# Designing an antibody Fv against bacterial sulfur carrier protein ThiS

Target sequence: MRIELNDEAMQCVEGVSAAQLLAQLKLDRPGTALAVNQTILPRSQWPDYTLQEGDSLLLFQVIAGG

Starting design, numbered sequentially along each chain: VH: EVQLVQSGAEVKKPGESLKISCKGSGYRFSHRKVGWVRQMPGKGLEWMGDIFALIDKSYYSEKFKVQVTISADKSISTAYLQWSSLKASDTAMYYCARHLSALIFAFDYWGQGTLVTVSS VL: DIVMTQTPLSLSVTPGQPASISCRSSQSLVDDYGDILLHWYLQKPGQSPQLLIYEGSNRFEGVPDRFSGSGSGTDFTLKISRVEAEDVGVYYCMQTIQGPYTFGQGTKVEIK

The predicted pose of the binder on its target:
């Protein structure tokens, strides 16, 4: 299954959740937020969101002042 | 071919309003923050603030927070810097610059600058 | 606000000789993950700034390998192993560990 993470294409296993993918990549740091297909996915929903073919993920920092 | 293209030089009088623009191309505009940096004549660089168009969130240096408004229109990939009432002390070069990534806040690409001159 | 102090403020270098620019911060620029949130820029005469080094030591794409960044904590150095005429301009360090993001006052590099 092909997805994008921060504008870079990658392969992932079918059925993987957002939480599982970010944990596997060691990117599940506090103070980050995730958008899936331009829409914010709240952190509480990361374990329950199953990634789909062609999903565009944007992981970003939520730090005030930039 | 990432580019940030700024609006042209401005000559204004004190008390006038002004909105300058920064159009990004060659990348997904909403995936990166765009910052504004001031350079007063013969001086160094000052970070004014930035905007993340994806969430329409602006972040300001406290020094500039009440002096300017930072905004964006993601439908035309454009960030803005705006004054409601210019002062002579606003005379400077203004750069926009893109963050290197959504996680790394170095400025990798810069606009050409907009010279703003405010004088009687 | 984090104060960034550059030394020297001006540097005159014979072509082909090394140059070294220091940047010191009033607080640590190392985050909880060990990342160094210190960046270096060059502003050539009449030009916009350009990124040289990000996160302490990473050379941005297209930047010659004669440029290197080092340091951690509060003490950082940009080195140019052999200064060339195209390296003339003002060098700035910048921190992004906390807002407001702040620049050093600049180091002007000239060829003598």
């Amino acid at each position: 299954m092909r997805i994008e993470l921060n504008d870079e294409a990658m392969q992932c296993v079918e059925g993987v959740s957002a939480a599982q993918l970010l944990a596997q990549l060691k990117l599940d740091r506090p103070g980050t937020a995730l958008a899936v297909n331009q829409t914010i996915l709240p952190r509480s929903q990361w374990p329950d969101y199953t990634l789909q073919e062609g999903d565009s993920l944007l992981l970003f920092q939520v730090i005030a002042g930039g | 071919e990432v580019q940030l293209v700024q609006s042209g030089a401005e000559v204004k009088k004190p008390g006038e309003s002004l909105k300058i623009s920064c159009k990004g191309s060659g990348y997904r505009f909403s995936h990166r923050k765009v910052g504004w940096v001031r350079q007063m004549p013969g001086k160094g660089l000052e970070w004014m603030g930035d905007i993340f168009a994806l969430i329409d969130k602006s972040y300001y240096s406290e020094k500039f927070k009440v002096q300017v408004t930072i905004s964006a229109d993601k439908s035309i990939s454009t960030a803005y810097l705006q004054w409601s009432s210019l002062k002579a002390s606003d005379t400077a070069m203004y750069y926009c610059a893109r963050h290197l990534s959504a996680l790394i806040f170095a400025f990798d690409y810069w606009g050409q600058g907009t010279l703003v001159t405010v004088s009687s | 606000d984090i104060v960034m102090t550059q030394t020297p403020l001006s540097l005159s270098v014979t072509p082909g000789q090394p140059a070294s620019i220091s940047c010191r911060s009033s607080q640590s620029l190392v985050d909880d993950y060990g990342d160094i949130l210190l960046h270096w820029y060059l502003q050539k005469p009449g030009q916009s700034p350009q990124l040289l080094i990000y996160e302490g030591s990473n050379r941005f794409e297209g930047v010659p390998d004669r440029f290197s960044g080092s340091g951690s904590g509060t003490d950082f150095t940009l080195k140019i192993s052999r200064v060339e005429a195209e390296d003339v301009g003002v060098y700035y360090c910048m921190q992004t560990i906390q807002g407001p993001y702040t620049f050093g006052q600049g180091t002007k590099v000239e060829i003598k």

However plausible, all structures and binding effects here are computed predictions, not measurements.

## Variant 1

Problem: How does the starting design fare with methionine in place of heavy His31 (CDR-H1), valine in place of heavy Ala102 and tryptophan in place of heavy Leu103 (both CDR-H3)?

Solution: It ranks far lower, so the start remains the working design. Originally, His31 hydrogen-bonds to target Asp7 and Gln38, while the CDR-H3 pair covers target Leu58, Leu59 and Phe60. Larger side chains may crowd this strand, but the variant cannot be placed reliably.

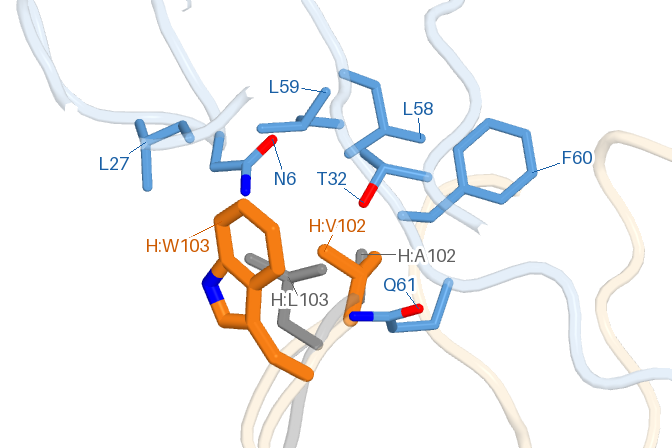
Tryptophan in place of heavy Leu103 and valine in place of heavy Ala102 near target Leu59 and Phe60, with old side chains gray, new ones orange and target residues blue. Each close-up shows one of several predicted models, with close polar atoms joined by dashes; the discussion ignores those that don't recur across predictions.

## Variant 2

Problem: What follows from tyrosine in place of heavy His31 plus, in CDR-H2, serine in place of heavy Asp50 and threonine in place of heavy Leu54?

Solution: A much weaker binder is expected. His31 and Leu54 both meet target Gln38 beforehand, while Asp50 only grazes the target's terminal glycines. The new arrangement is too uncertain to explain the drop.

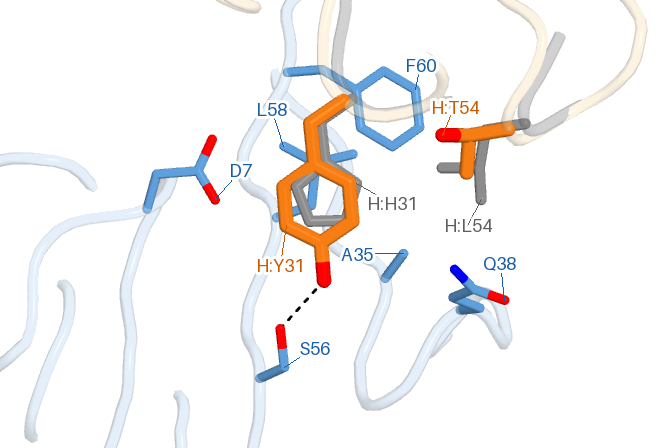
Tyrosine in place of heavy His31 and threonine in place of heavy Leu54, near target Asp7 and Gln38.

## Variant 3

Problem: What does alanine in place of heavy Tyr59 (CDR-H2) do?

Solution: The rank hardly moves, and tyrosine stays. Alanine gives up the ring's contacts with target Ala64 and Gly66, suggesting that they contribute little here.

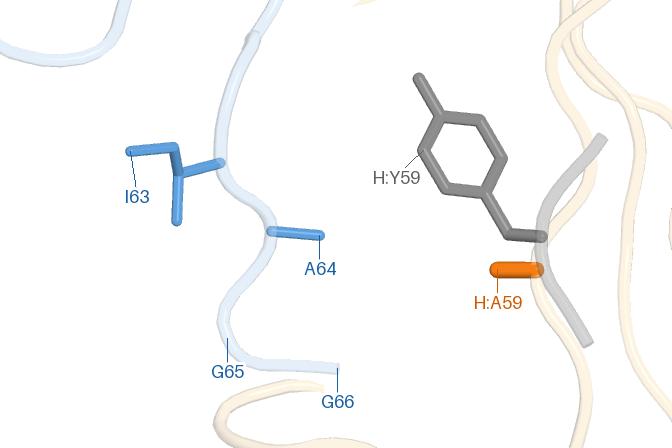
Alanine in place of heavy Tyr59, near target Ala64 and Gly66.

## Variant 4

Problem: How do aspartate in place of heavy Arg28 (CDR-H1), serine in place of heavy Asp50 and valine in place of light Tyr33 (CDR-L1) fare?

Solution: The variant ranks lower. Arg28's salt bridges to target Glu4 and Asp7 disappear, and this acidic patch probably disfavors another negative charge. Valine still meets target Arg29, and serine loses only marginal contacts.

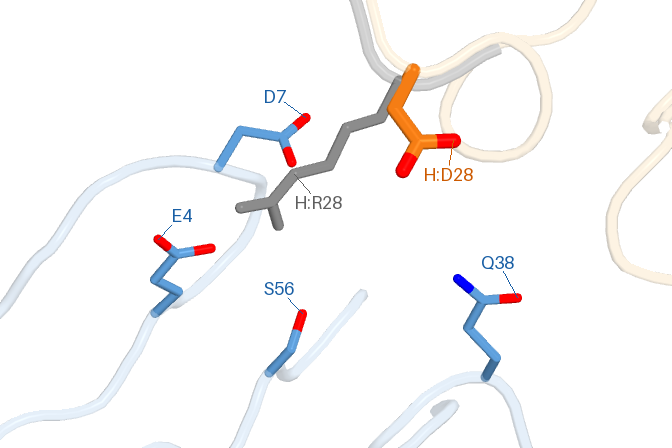
Aspartate in place of heavy Arg28, near target Glu4 and Asp7.

## Variant 5

Problem: What happens with alanine in place of heavy His31, serine in place of heavy Phe105 (CDR-H3) and aspartate in place of light Tyr33?

Solution: This is expected to be a far weaker binder. Alanine still touches target Leu58 but lacks histidine's hydrogen bonds, and serine loses target Gln61. New salt bridges, from light Asp33 to target Arg29 and heavy Arg32 to target Asp7, apparently cannot compensate.

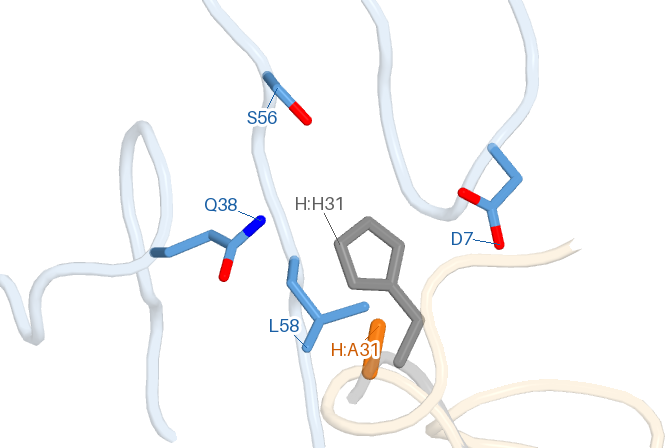
Alanine in place of heavy His31, near target Asp7, Gln38 and Leu58.

## Variant 6

Problem: What about isoleucine in place of heavy His31 plus, in CDR-L3, asparagine in place of light Gly99 and threonine in place of light Tyr101?

Solution: The combination ranks much lower. Isoleucine cannot make histidine's side-chain hydrogen bonds, and threonine removes a ring that lies against target Gly65 and Gly66. Without a trustworthy modelled complex, either explanation is tentative.

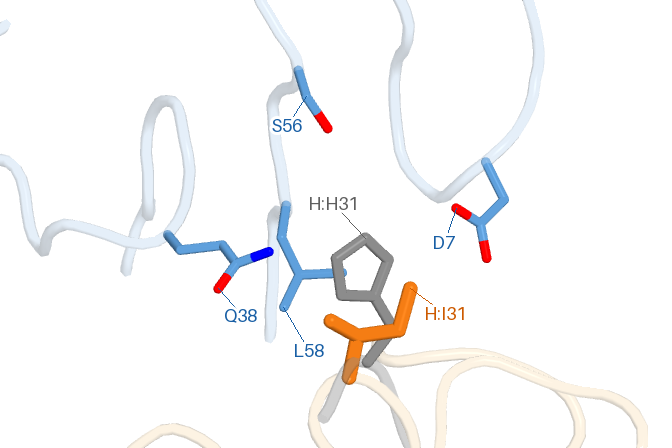
Isoleucine in place of heavy His31, near target Asp7 and Gln38.

## Variant 7

Problem: What does phenylalanine in place of heavy Leu54 do?

Solution: The variant is expected to be a stronger binder and becomes the working design. Leucine meets only target Gln38, whereas phenylalanine also reaches Ala35, Leu58 and Phe60. The broad ring probably covers this hydrophobic patch better, although heavy Phe52 and Ala102 lose touch with target Leu58.

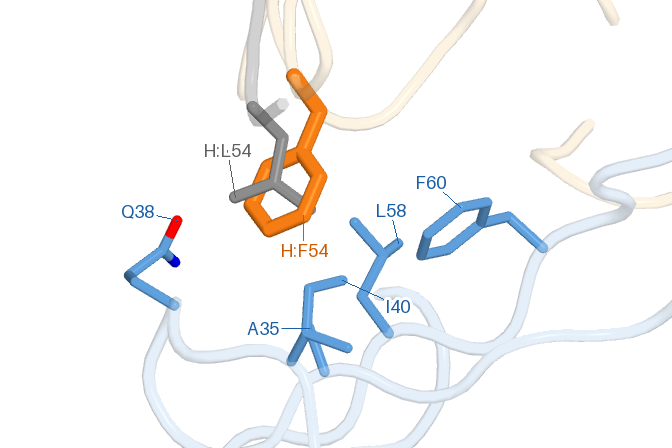
Phenylalanine in place of heavy Leu54, near target Ala35, Gln38, Leu58 and Phe60.

## Variant 8

Problem: How does phenylalanine in place of light Tyr33 fare?

Solution: It ranks about level with the working design and is not adopted. Without its hydroxyl, the ring still rests against target Arg29 and adds Pro30, to no evident benefit.

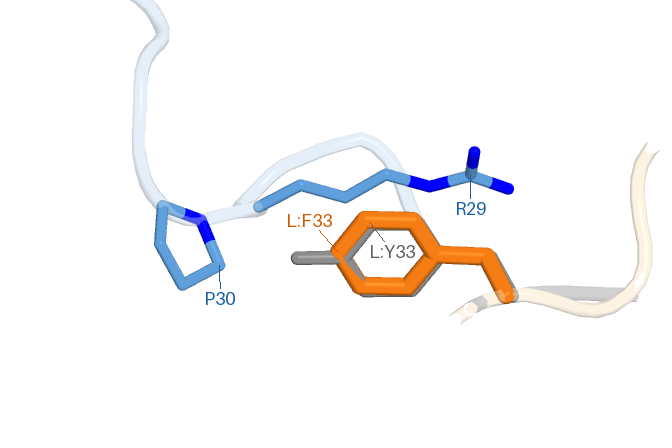
Phenylalanine in place of light Tyr33, near target Arg29 and Pro30.

## Variant 9

Problem: What if phenylalanine in place of light Tyr33 accompanies histidine in place of heavy Arg32 and arginine in place of heavy Lys33 (both CDR-H1)?

Solution: This ranks higher, and all three mutations enter the working design. Where lysine has no lasting contact, arginine's longer, forked side chain hydrogen-bonds to the backbone of target Gln61 and Ile63. Heavy Tyr59 and Ala102 gain hydrogen bonds to the backbone of target Val62 and Gln61, respectively.

Arginine plausibly contributes, since the light mutation alone is neutral and heavy position 32 only skims target Asp7 either way, but no variant isolates it.

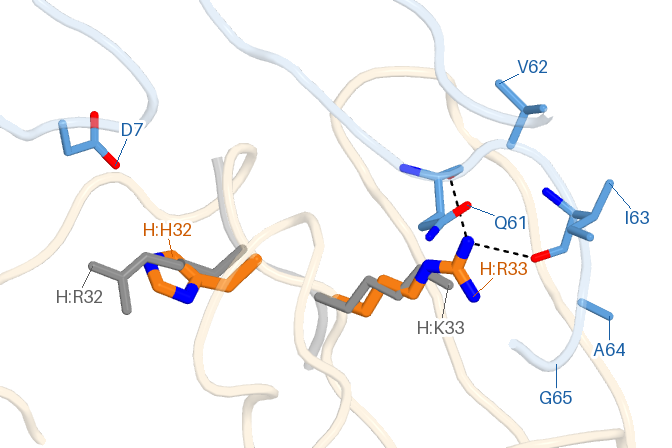
Arginine in place of heavy Lys33 and histidine in place of heavy Arg32, near target Asp7, Gln61 and Ile63.

## Variant 10

Problem: What comes of isoleucine in place of heavy Phe52 (CDR-H2), tryptophan in place of heavy Phe105 and phenylalanine in place of light Tyr101?

Solution: A far weaker binder is expected. Isoleucine and tryptophan preserve contact with target Phe60 and Gln61, respectively. Light Phe101, lacking a hydroxyl, loses target Gly65, and heavy Arg33 loses its bond to target Ile63, suggesting a looser hold on the target's tail.

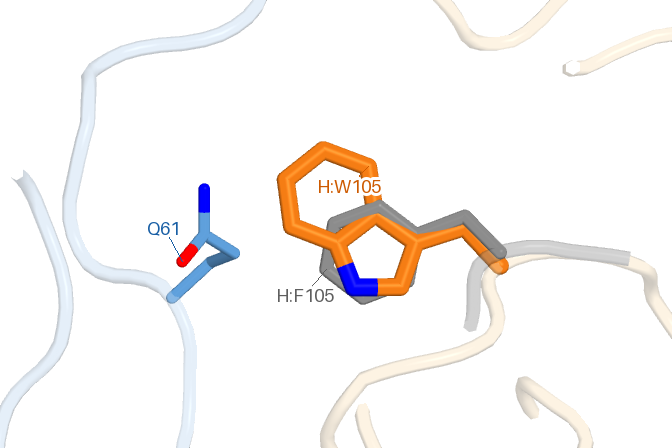
Tryptophan in place of heavy Phe105, near target Gln61.

## Variant 11

Problem: How do arginine in place of heavy His31 and methionine in place of both heavy Phe54 and light Phe33 fare?

Solution: Together they rank far lower. Arginine forms salt bridges with target Glu4 and Asp7, but contacts with target Gln38 and Pro30 vanish, as does heavy Arg33's bond to target Ile63. Flexible chains may fit these sites less well than rings.

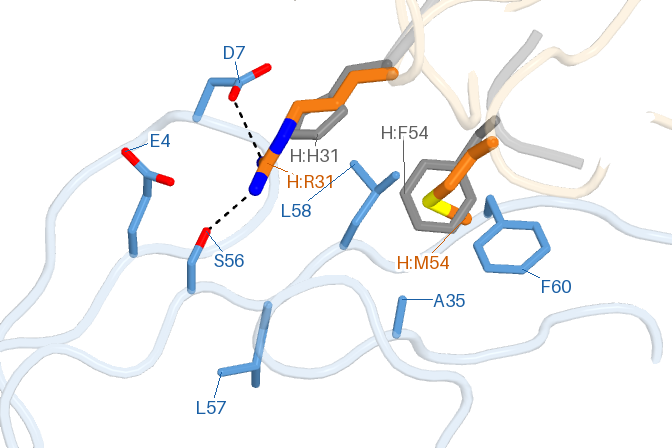
Methionine in place of heavy Phe54 and arginine in place of heavy His31, near target Glu4, Asp7 and Phe60.

## Variant 12

Problem: What about methionine in place of both heavy His31 and heavy Tyr59, with glutamate in place of light Phe33?

Solution: The result is expected to be a much weaker binder. The methionines forfeit hydrogen bonds to target Asp7 and Val62, and heavy Arg33's bond to target Ile63 also goes. These losses may outweigh glutamate's salt bridge with target Arg29.

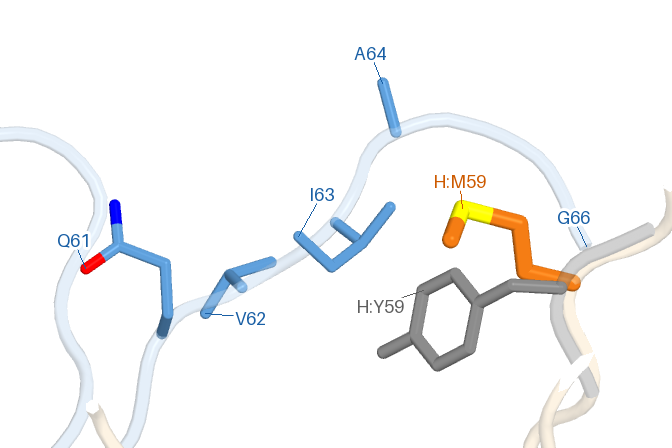
Methionine in place of heavy Tyr59, near target Val62, Ile63 and Ala64.

## Variant 13

Problem: What does tyrosine in place of light Gln98 (CDR-L3) do?

Solution: The rank is essentially unchanged, and glutamine stays. Either side chain merely brushes target Gly65, so the ring seems to find nothing useful to cover.

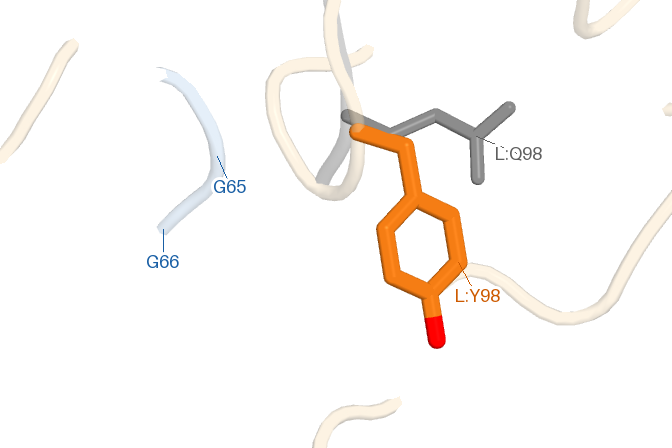
Tyrosine in place of light Gln98, near target Gly65 and Gly66.

## Variant 14

Problem: What follows from alanine in place of heavy His31, glutamate in place of heavy Lys57 (CDR-H2) and glycine in place of heavy Ala102?

Solution: The variant ranks lower. Alanine drops the hydrogen bond to target Asp7, while glycine keeps the backbone bond to target Gln61 but has no methyl to rest on Phe60. Heavy position 57 stays peripheral. Bonds lost elsewhere, to target Glu4, Val62 and Ile63, may add to the cost.

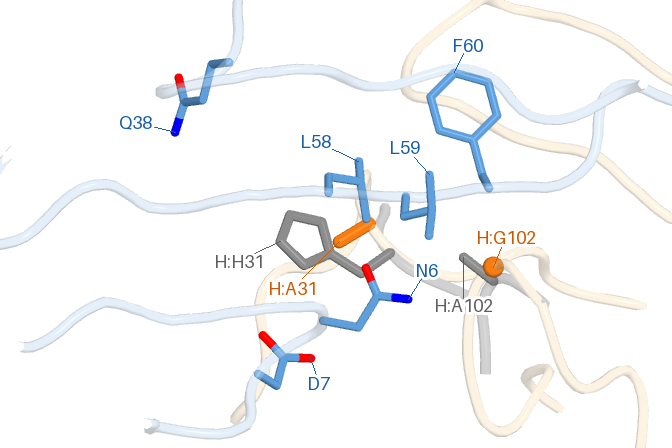
Glycine in place of heavy Ala102 and alanine in place of heavy His31, near target Asp7, Leu58 and Phe60.

## Variant 15

Problem: What happens with lysine in place of both heavy Arg28 and heavy Arg33, and serine in place of light Gly99?

Solution: A weaker binder is expected. Lys28 retains the salt bridges, and serine hardly reaches target Gly65. Lys33 loses arginine's bonds to the target backbone, and those from heavy Tyr59 and Ala102 also disappear, suggesting that Arg33 supports this network.

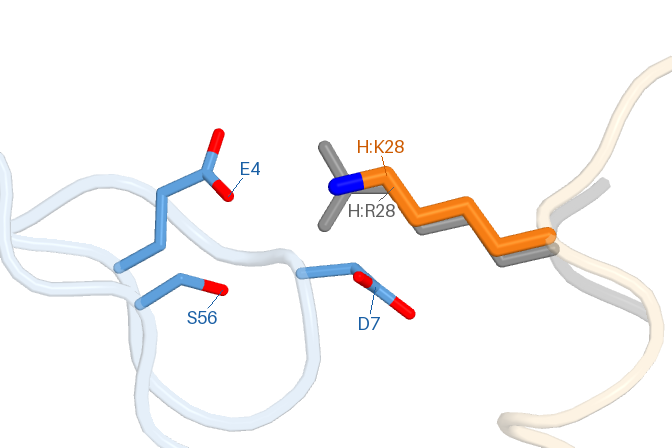
Lysine in place of heavy Arg28, near target Glu4 and Asp7.

## Variant 16

Problem: How do tryptophan in place of heavy Ala102, serine in place of light Ile97 (CDR-L3) and asparagine in place of light Gly99 fare?

Solution: They rank lower. Tryptophan spreads onto target Asn6, Leu27, Thr32 and Leu59, but heavy Leu103 loses target Leu59 and Phe60, so the bulk may displace useful packing. Serine keeps the backbone bond to target Gly66, and asparagine adds only glancing contact.

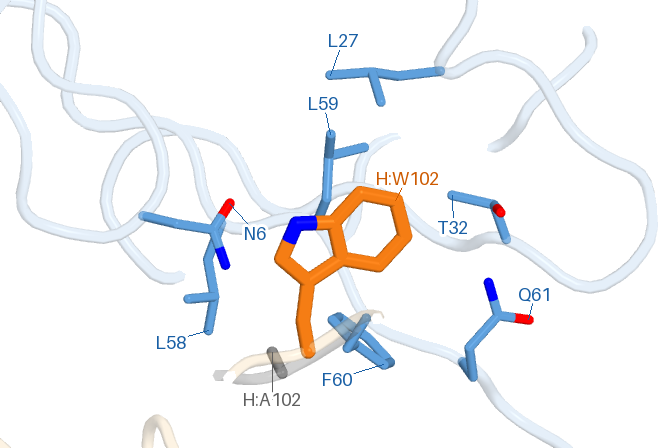
Tryptophan in place of heavy Ala102, near target Leu27, Leu59 and Phe60.

## Variant 17

Problem: What comes of phenylalanine in place of heavy Arg28 and serine in place of both heavy Phe54 and light Tyr101?

Solution: This ranks far lower. The salt bridges to target Glu4 and Asp7 are gone, and small, polar Ser54 largely abandons the hydrophobic patch. Both losses probably matter, while Ser101 shifts contact from target Gly65 to Gly66.

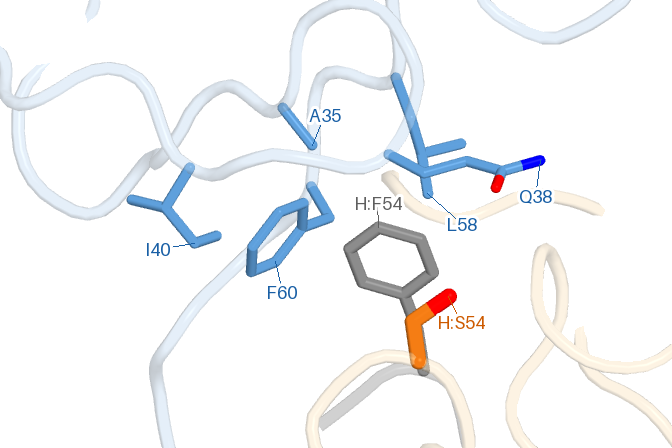
Serine in place of heavy Phe54, near target Ala35, Leu58 and Phe60.

## The final design

Variant 9 is the best overall and ranks far higher than the start, with a confidently predicted interface. It carries heavy His32, Arg33 and Phe54, and light Phe33.

Final sequence: VH: EVQLVQSGAEVKKPGESLKISCKGSGYRFSHHRVGWVRQMPGKGLEWMGDIFAFIDKSYYSEKFKVQVTISADKSISTAYLQWSSLKASDTAMYYCARHLSALIFAFDYWGQGTLVTVSS VL: DIVMTQTPLSLSVTPGQPASISCRSSQSLVDDFGDILLHWYLQKPGQSPQLLIYEGSNRFEGVPDRFSGSGSGTDFTLKISRVEAEDVGVYYCMQTIQGPYTFGQGTKVEIK

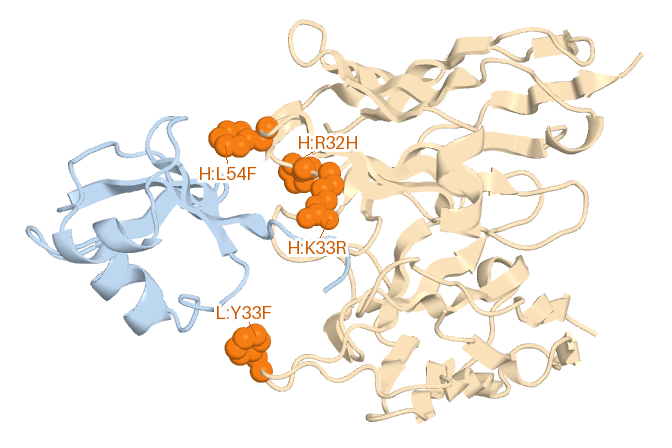
The whole final complex, with the target pale blue, the binder pale orange and side chains that differ from the start as orange spheres.

## What ThiS wants from a binder

The predictions favor hydrophobic cover for the target strand from Leu58 to Phe60. Phenylalanine at heavy 54 is the only individually demonstrated gain, and heavy Phe52, Ile55, Leu103 and a small Ala102 complete the cover.

Around it, they favor a positive charge at heavy 28 for target Glu4 and Asp7, and histidine at heavy 31 for target Asp7. Hydrogen bonds to the target backbone from Gln61 onward call for arginine at heavy 33 and tyrosines at heavy 59 and light 101. At light 33, either tyrosine or phenylalanine suits target Arg29, which also pairs with light Asp35.

The predictions discourage replacing heavy His31, removing the positive charge at heavy 28, shrinking heavy Phe54 or enlarging heavy Ala102, though these warnings all rest on combined mutations. They also caution against gaining salt bridges or bulk at the expense of existing hydrogen bonds and packing.